# Changing a nanobody against an AlpA family phage regulatory protein

The target is an AlpA family phage regulatory protein from Burkholderiales.

Target sequence: MTAIISQYMRRQLVAYELGISRHTLARMLKVDATFPRFFEITPGIAVIARADFDHWLRTKRLAALSATR

Starting nanobody, numbered sequentially along the chain: QVQLVESGGGLVQAGGSLRLSCTASGRTDSILDLAWFRQAPGKEREFLATVNWSGGTAYYMDSVKGRFTISRDKGKNTVYLQMDSLKPEDTAVYYCTALSDDGGLQTYWGQGTQVTVSS

A model of the two together, with the target as the first chain:
Amino acid sequence: MTAIISQYMRRQLVAYELGISRHTLARMLKVDATFPRFFEITPGIAVIARADFDHWLRTKRLAALSATR
Amino acid sequence: QVQLVESGGGLVQAGGSLRLSCTASGRTDSILDLAWFRQAPGKEREFLATVNWSGGTAYYMDSVKGRFTISRDKGKNTVYLQMDSLKPEDTAVYYCTALSDDGGLQTYWGQGTQVTVSS
């Protein structure tokens, strides 16, 4: 396991990869219903799948291809 | 590289339904996501919905959520857009788009299919 990429992401890792604080992430989660929903993989540990996070980022890229107005 | 061909457009009355298809060819094993856009006359291109190719997770813009459904059939290399409760404002050219990891993230577009919704 020399090149390990976490397949499940806790809020700390999500915030880190987005380059935002955990407080900013918490606000984003309240207003952006498109973000993957965290689930408890075991009691007390909430995560999202990295595949779902990566997909969400690509959806933001797709939305940016829209010409607004 | 990936080639995309849309089909299934046409004329439909308001309140009606239509299913669009988009068939992918070429390096389809590199596809990460497929998506639908539309562009109405005199308007900017609008992103509508996307589906993850591998897992099938879908995302919808609010303008079409609840009325449109995106799905895919990996066996046929095809993505669908089921459009229900159509309105005249849905009149547009509809485009299929692929995001692929083809030596880096690449975007591919189809030629479009016309959808016209009459009252």

Every structure and effect described here is computed rather than measured.

## Step 1: Leu32 to Gly, Thr57 to Glu

Glycine in place of Leu32, with glutamate in place of Thr57, yields a binder predicted to grip less firmly than its parent, the starting nanobody. Leu32 in CDR1 rests against target Arg58, and Thr57 in CDR2 against target His55. The variant has no reliable pose, so lost packing is only a possible cause.

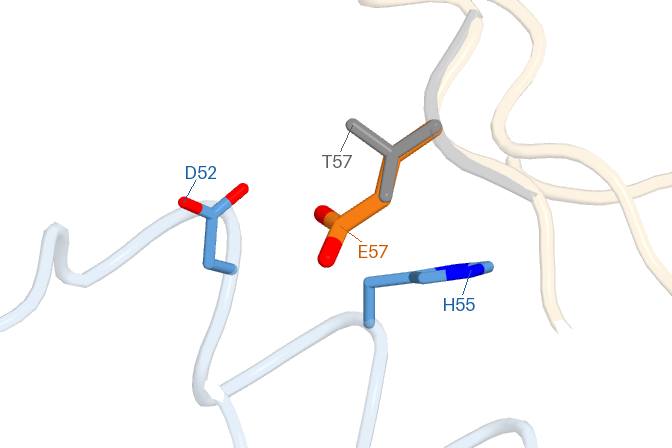
Glu57 overlaid on the parent's pose near target Asp52 and His55, with the old side chain gray, the new orange and target residues blue. In every panel, a dashed line is a polar contact in that particular model; the text counts only contacts that most of the models share.

## Step 2: Leu32 to Ile, Leu105 to Glu

Consider isoleucine in place of Leu32 and glutamate in place of Leu105: predicted affinity is lowered. Leu105 in CDR3 lies against target Arg61, where an acid looks reasonable, but the variant cannot be placed confidently. A nearby opposite charge does not guarantee a salt bridge.

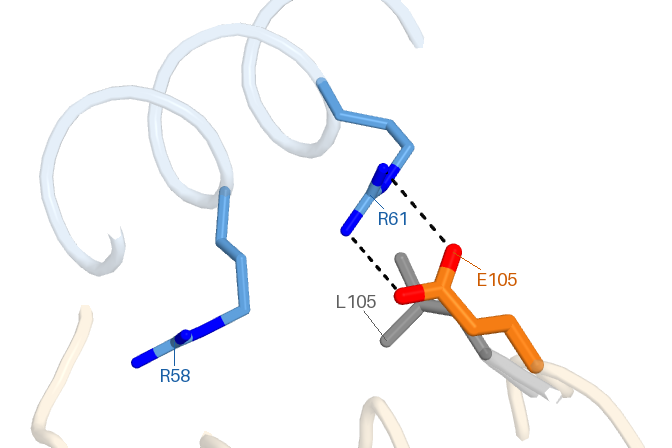
Glutamate replacing Leu105, with target Arg58 and Arg61.

## Step 3: Leu34 to Met, Asn52 to Asp

My read on methionine in place of Leu34 and aspartate in place of Asn52 is a predicted loss in affinity. Leu34 has no persistent target contact, while Asn52 leans on target His55. The added charge in CDR2 is my suspect, though no dependable pose confirms it.

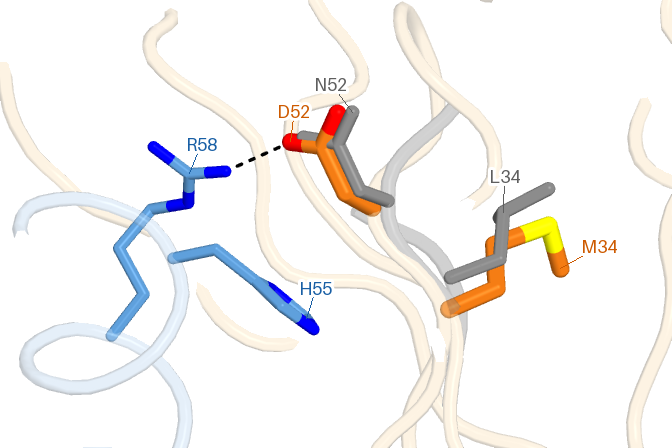
Asp52 and Met34, with target His55 and Arg58.

## Step 4: Thr50 to Gln, Leu105 to Asp

Glutamine in place of Thr50, with aspartate in place of Leu105, impairs modelled binding. Thr50 fits against target Thr59 and Leu62, perhaps leaving little room for glutamine. Aspartate also removes the nonpolar surface that Leu105 offers target Arg61.

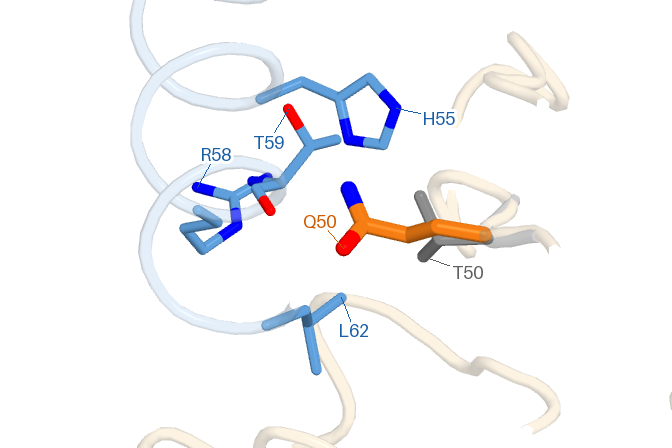
Gln50 overlaid on the parent's pose, with target His55, Arg58, Thr59 and Leu62.

## Step 5: Leu32 to Ile, Thr107 to Asp

With isoleucine in place of Leu32 and aspartate in place of Thr107, predicted affinity increases, and this design becomes the parent. Thr107 in CDR3 only grazes target Arg61 and Leu65, whereas Asp107 forms salt bridges with target Arg58 and Arg61, a helical turn apart. Binder residue 32 moves from target Arg58 to His55.

The pose shifts too. The binder's Asp33 and Thr50 settle against target His55, and its Asn52 hydrogen bonds to target Asp52, while some contacts with target Leu62 and Leu65 disappear. Charge pairing is an attractive explanation, but neither change is tested alone.

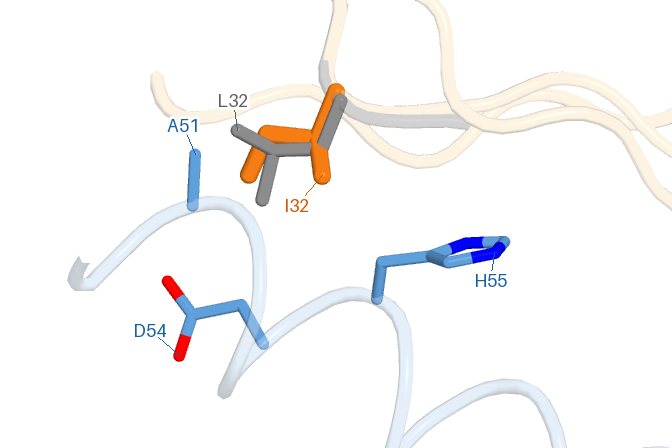
Isoleucine replacing Leu32, with the old binder overlaid on the new pose, near target Ala51, Asp54 and His55.

## Step 6: Leu105 to Tyr, Asp107 to Gln

Tyrosine in place of Leu105 and glutamine in place of Asp107 are expected to make a much looser binder. Neutral glutamine cannot keep the salt bridges to target Arg58 and Arg61. Leu105 now sits against target Asp54, where a ring might also fit poorly.

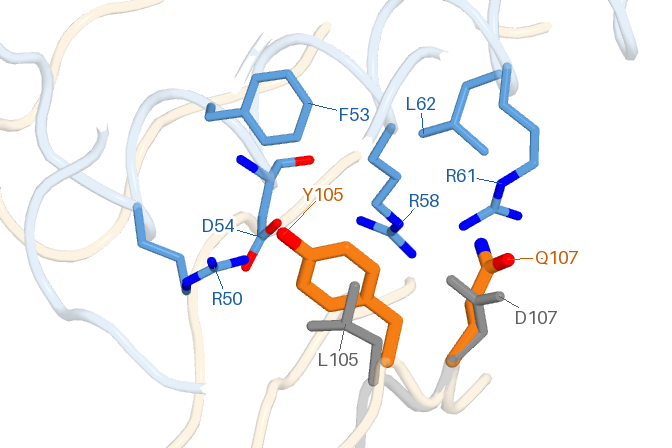
Gln107 and Tyr105 overlaid on the parent's pose, with target Arg50, Phe53, Asp54, Arg58, Arg61 and Leu62.

## Step 7: Thr50 to Gln, Thr97 to Trp

Glutamine in place of Thr50 and tryptophan in place of Thr97 yield a far weaker predicted grip. Thr50 touches target His55 and Thr59, and Thr97 in CDR3 hydrogen bonds to target Arg58. Both replacements are larger and may crowd the helix, and tryptophan lacks threonine's hydroxyl.

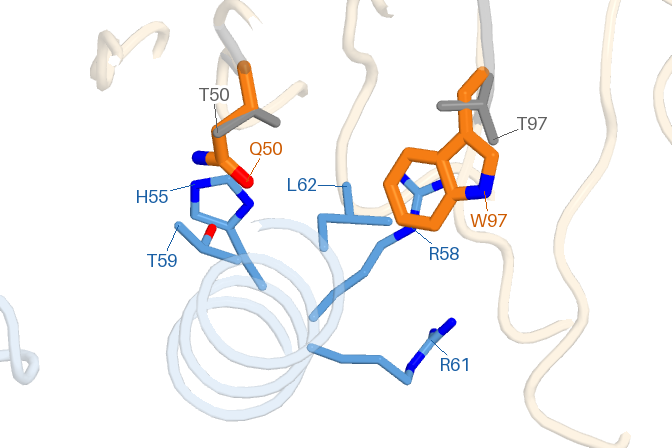
Gln50 and Trp97 overlaid on the parent's pose, with target His55, Arg58, Thr59, Arg61 and Leu62.

## Step 8: Leu99 to Glu, Asp107 to Glu

Take glutamate in place of both Leu99 and Asp107: computed affinity falls sharply. Leu99 lies against target Asp54 and Arg58, so an acid there could be repelled by the aspartate. Glu107 keeps its charge, but the longer reach may misalign the salt bridges.

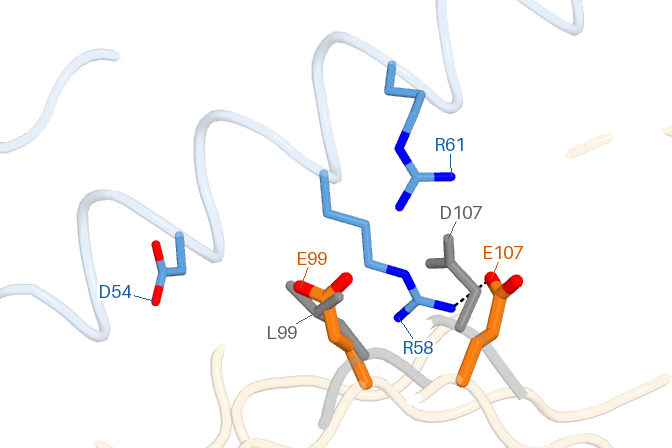
Glu99 and Glu107, with target Asp54, Arg58 and Arg61.

## Step 9: Asp29 to Ser, Ala58 to Pro

I read serine in place of Asp29 and proline in place of Ala58 as a predicted gain in affinity, and both carry forward. Neither binder position contacts the target steadily, before or after, although binder Ser54 gains a hydrogen bond to target Asp52. Proline might stiffen CDR2, but direct contacts do not explain the gain.

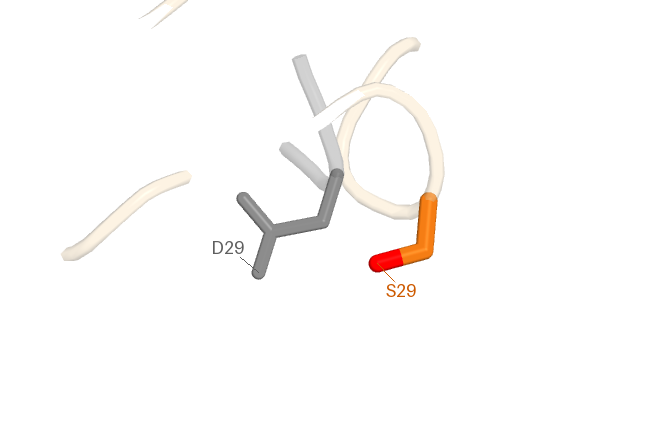
Serine replacing Asp29, with no target residue close enough to draw.

## Step 10: Asp33 to Ala, Tyr59 to Lys

Alanine in place of Asp33, with lysine in place of Tyr59, severely impairs predicted binding. Asp33 in CDR1 hydrogen bonds to target His55 and pairs with target Arg58, and alanine can do neither. Tyr59 covers target Thr59 and Ala63, an uncharged patch that probably suits a ring better than lysine.

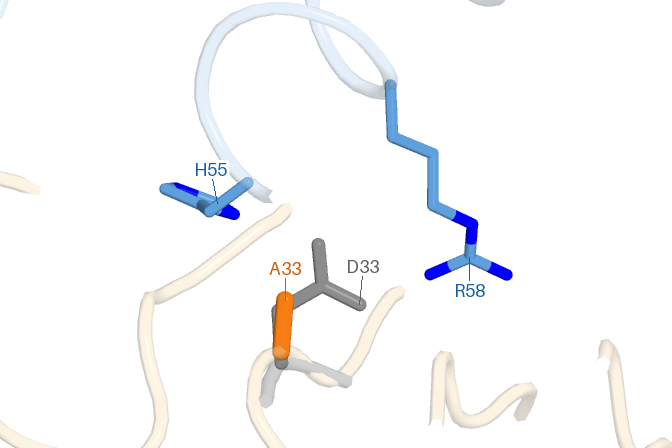
Ala33 overlaid on the parent's pose, with target His55 and Arg58.

## Step 11: Val51 to Ser, Thr97 to Ala

With serine in place of Val51 and alanine in place of Thr97, modelled affinity decreases greatly. Alanine cannot keep the hydrogen bond to target Arg58, a loss shared with the tryptophan of step 7. Val51 only brushes target His55, but may support CDR2 from within.

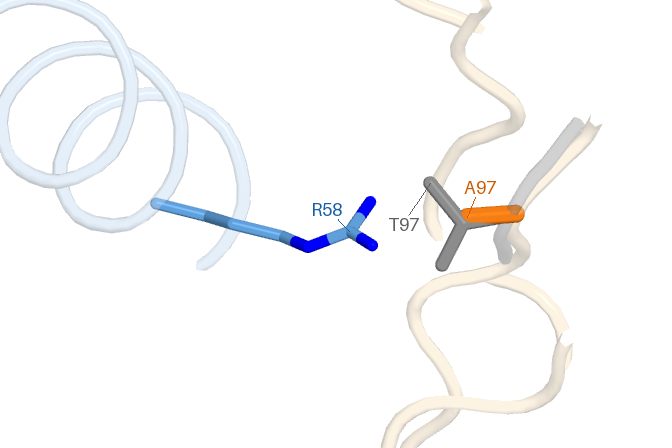
Ala97 overlaid on the parent's pose, with target Arg58.

## Step 12: Val51 to Gln, Asp107 to Lys

Glutamine in place of Val51 and lysine in place of Asp107 are predicted to make the binder far looser. Lysine puts a positive charge where the parent has a salt bridge to target Arg58. Repulsion is plausible, though the pose is uncertain and losing valine may contribute.

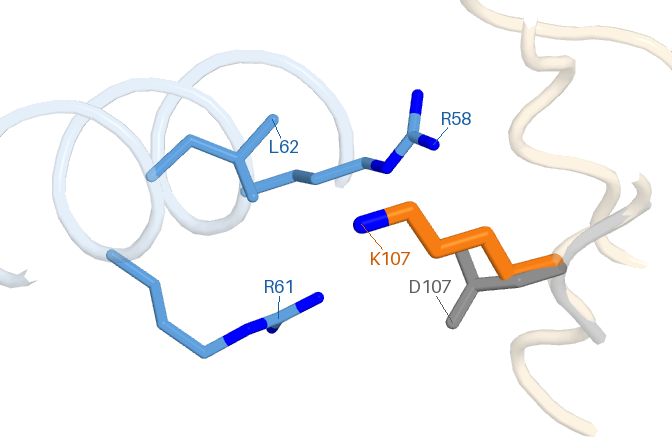
Lys107 overlaid on the parent's pose, with target Arg58, Arg61 and Leu62.

## Step 13: Asp33 to Tyr, Ala98 to Asn

Tyrosine in place of Asp33 and asparagine in place of Ala98 yield a binder expected to hold much less firmly. Tyrosine may be too large for the space Asp33 occupies by target His55 and Arg58. Ala98 hardly reaches that arginine, but enlarging it could disturb CDR3.

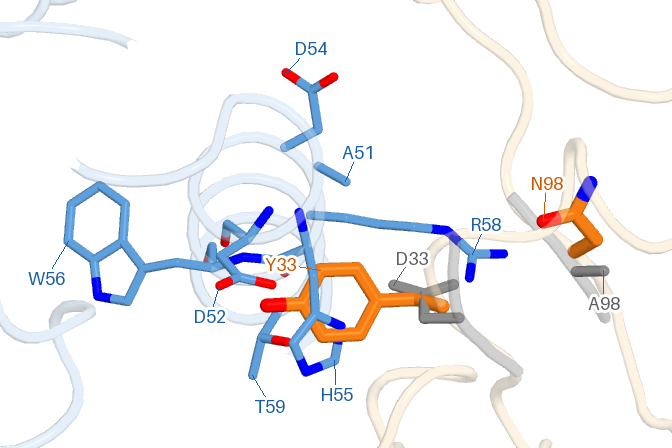
Tyr33 and Asn98 overlaid on the parent's pose, with target residues including Asp54, His55 and Arg58.

## Step 14: Asp33 to Ser, Leu105 to Met

Consider serine in place of Asp33 and methionine in place of Leu105: predicted affinity is about unchanged, and the parent stays. Ser33 loses the salt bridge to target Arg58 but keeps the hydrogen bond and packing with target His55. Beside the alanine and tyrosine results, this suggests that a small hydrogen bonding group matters more here than charge.

Met105 still meets target Asp54. Elsewhere the binder loses Ser54's hydrogen bond and some Leu99 packing, but its Asp101 no longer sits near target Asp54, so effects may cancel.

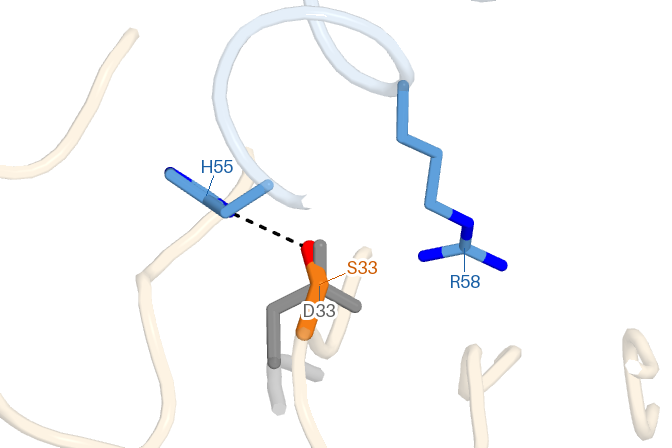
Serine replacing Asp33, with target His55 and Arg58.

## Step 15: Thr50 to Leu, Tyr59 to Met

My read on leucine in place of Thr50 and methionine in place of Tyr59 is a large predicted loss in affinity. Leucine, like glutamine earlier, may be too big against target His55 and Thr59. Methionine also gives up the flat ring lying on target Thr59 and Ala63.

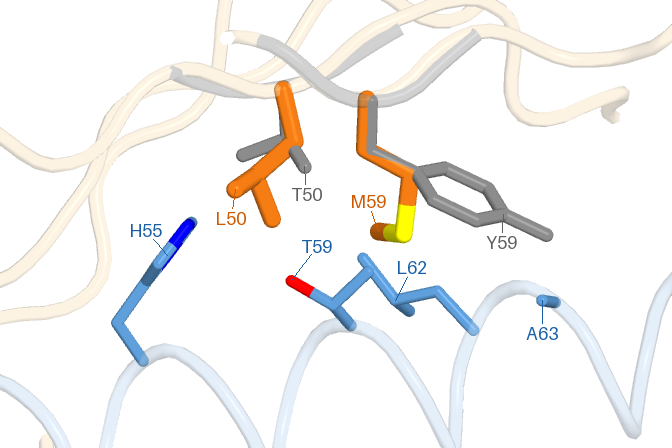
Leu50 and Met59 overlaid on the parent's pose, with target His55, Thr59, Leu62 and Ala63.

## Step 16: Leu34 to Met, Ser100 to Ala

Methionine in place of Leu34, with alanine in place of Ser100, improves predicted binding, and both are kept. Neither position has a lasting target contact in either design. Binder Asp101 is no longer close to target Asp54, which may ease repulsion, although Asp33 loses packing against target Arg58, and Tyr59 against target Ala63. The effect appears indirect and cannot be assigned to either change.

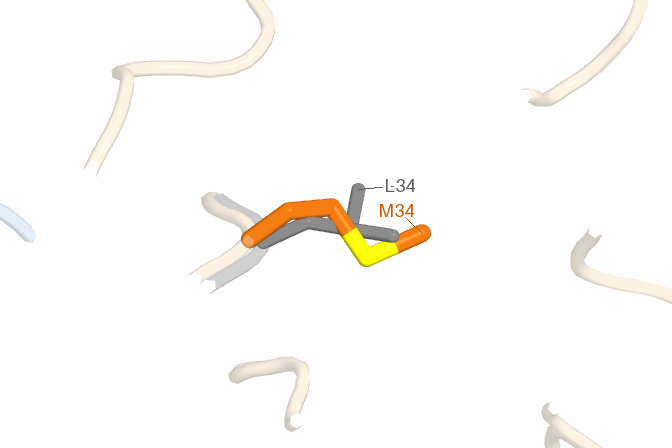
Methionine replacing Leu34, with no target residue close enough to draw.

## What this target wants from a binder

The best design comes from step 16 and carries Ser29, Ile32, Met34, Pro58, Ala100 and Asp107. It is predicted to bind far better than the start, with moderate confidence in the interface.

Final sequence: QVQLVESGGGLVQAGGSLRLSCTASGRTSSIIDMAWFRQAPGKEREFLATVNWSGGTPYYMDSVKGRFTISRDKGKNTVYLQMDSLKPEDTAVYYCTALADDGGLQDYWGQGTQVTVSS

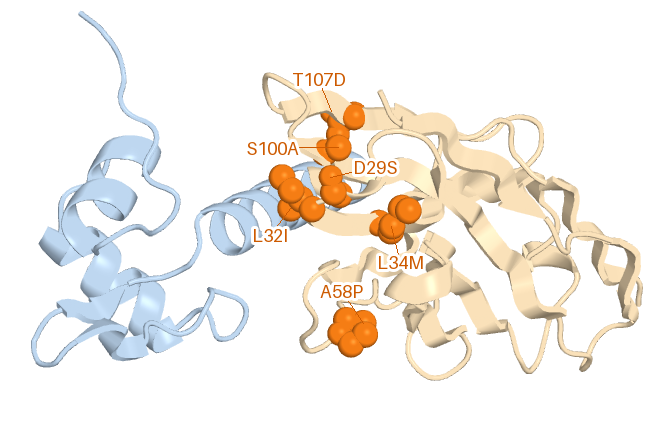
The final complex, with the target pale blue, the binder pale orange and side chains that differ from the start as orange spheres.

The predictions favor aspartate at binder position 107, facing target Arg58 and Arg61, with binder Thr97 hydrogen bonding to the first of these. Around target His55 they favor compact binder residues: aspartate or serine at 33, threonine at 50, and Ile32 alongside. The binder's Asn52 and Ser54 offer neutral hydrogen bonding groups to target Asp52. Its Leu99 and Leu105 supply nonpolar packing by target Asp54, while its Phe37, Phe47, Tyr59 and Met61 cover target Thr59, Leu62 and Ala63.

The predictions disfavor designs with bulk at binder positions 33, 50 or 97, acids at 99 or 105, or replacements for Val51, Tyr59, Thr97 or Asp107. Because every step pairs two changes, these preferences for single positions remain inferences.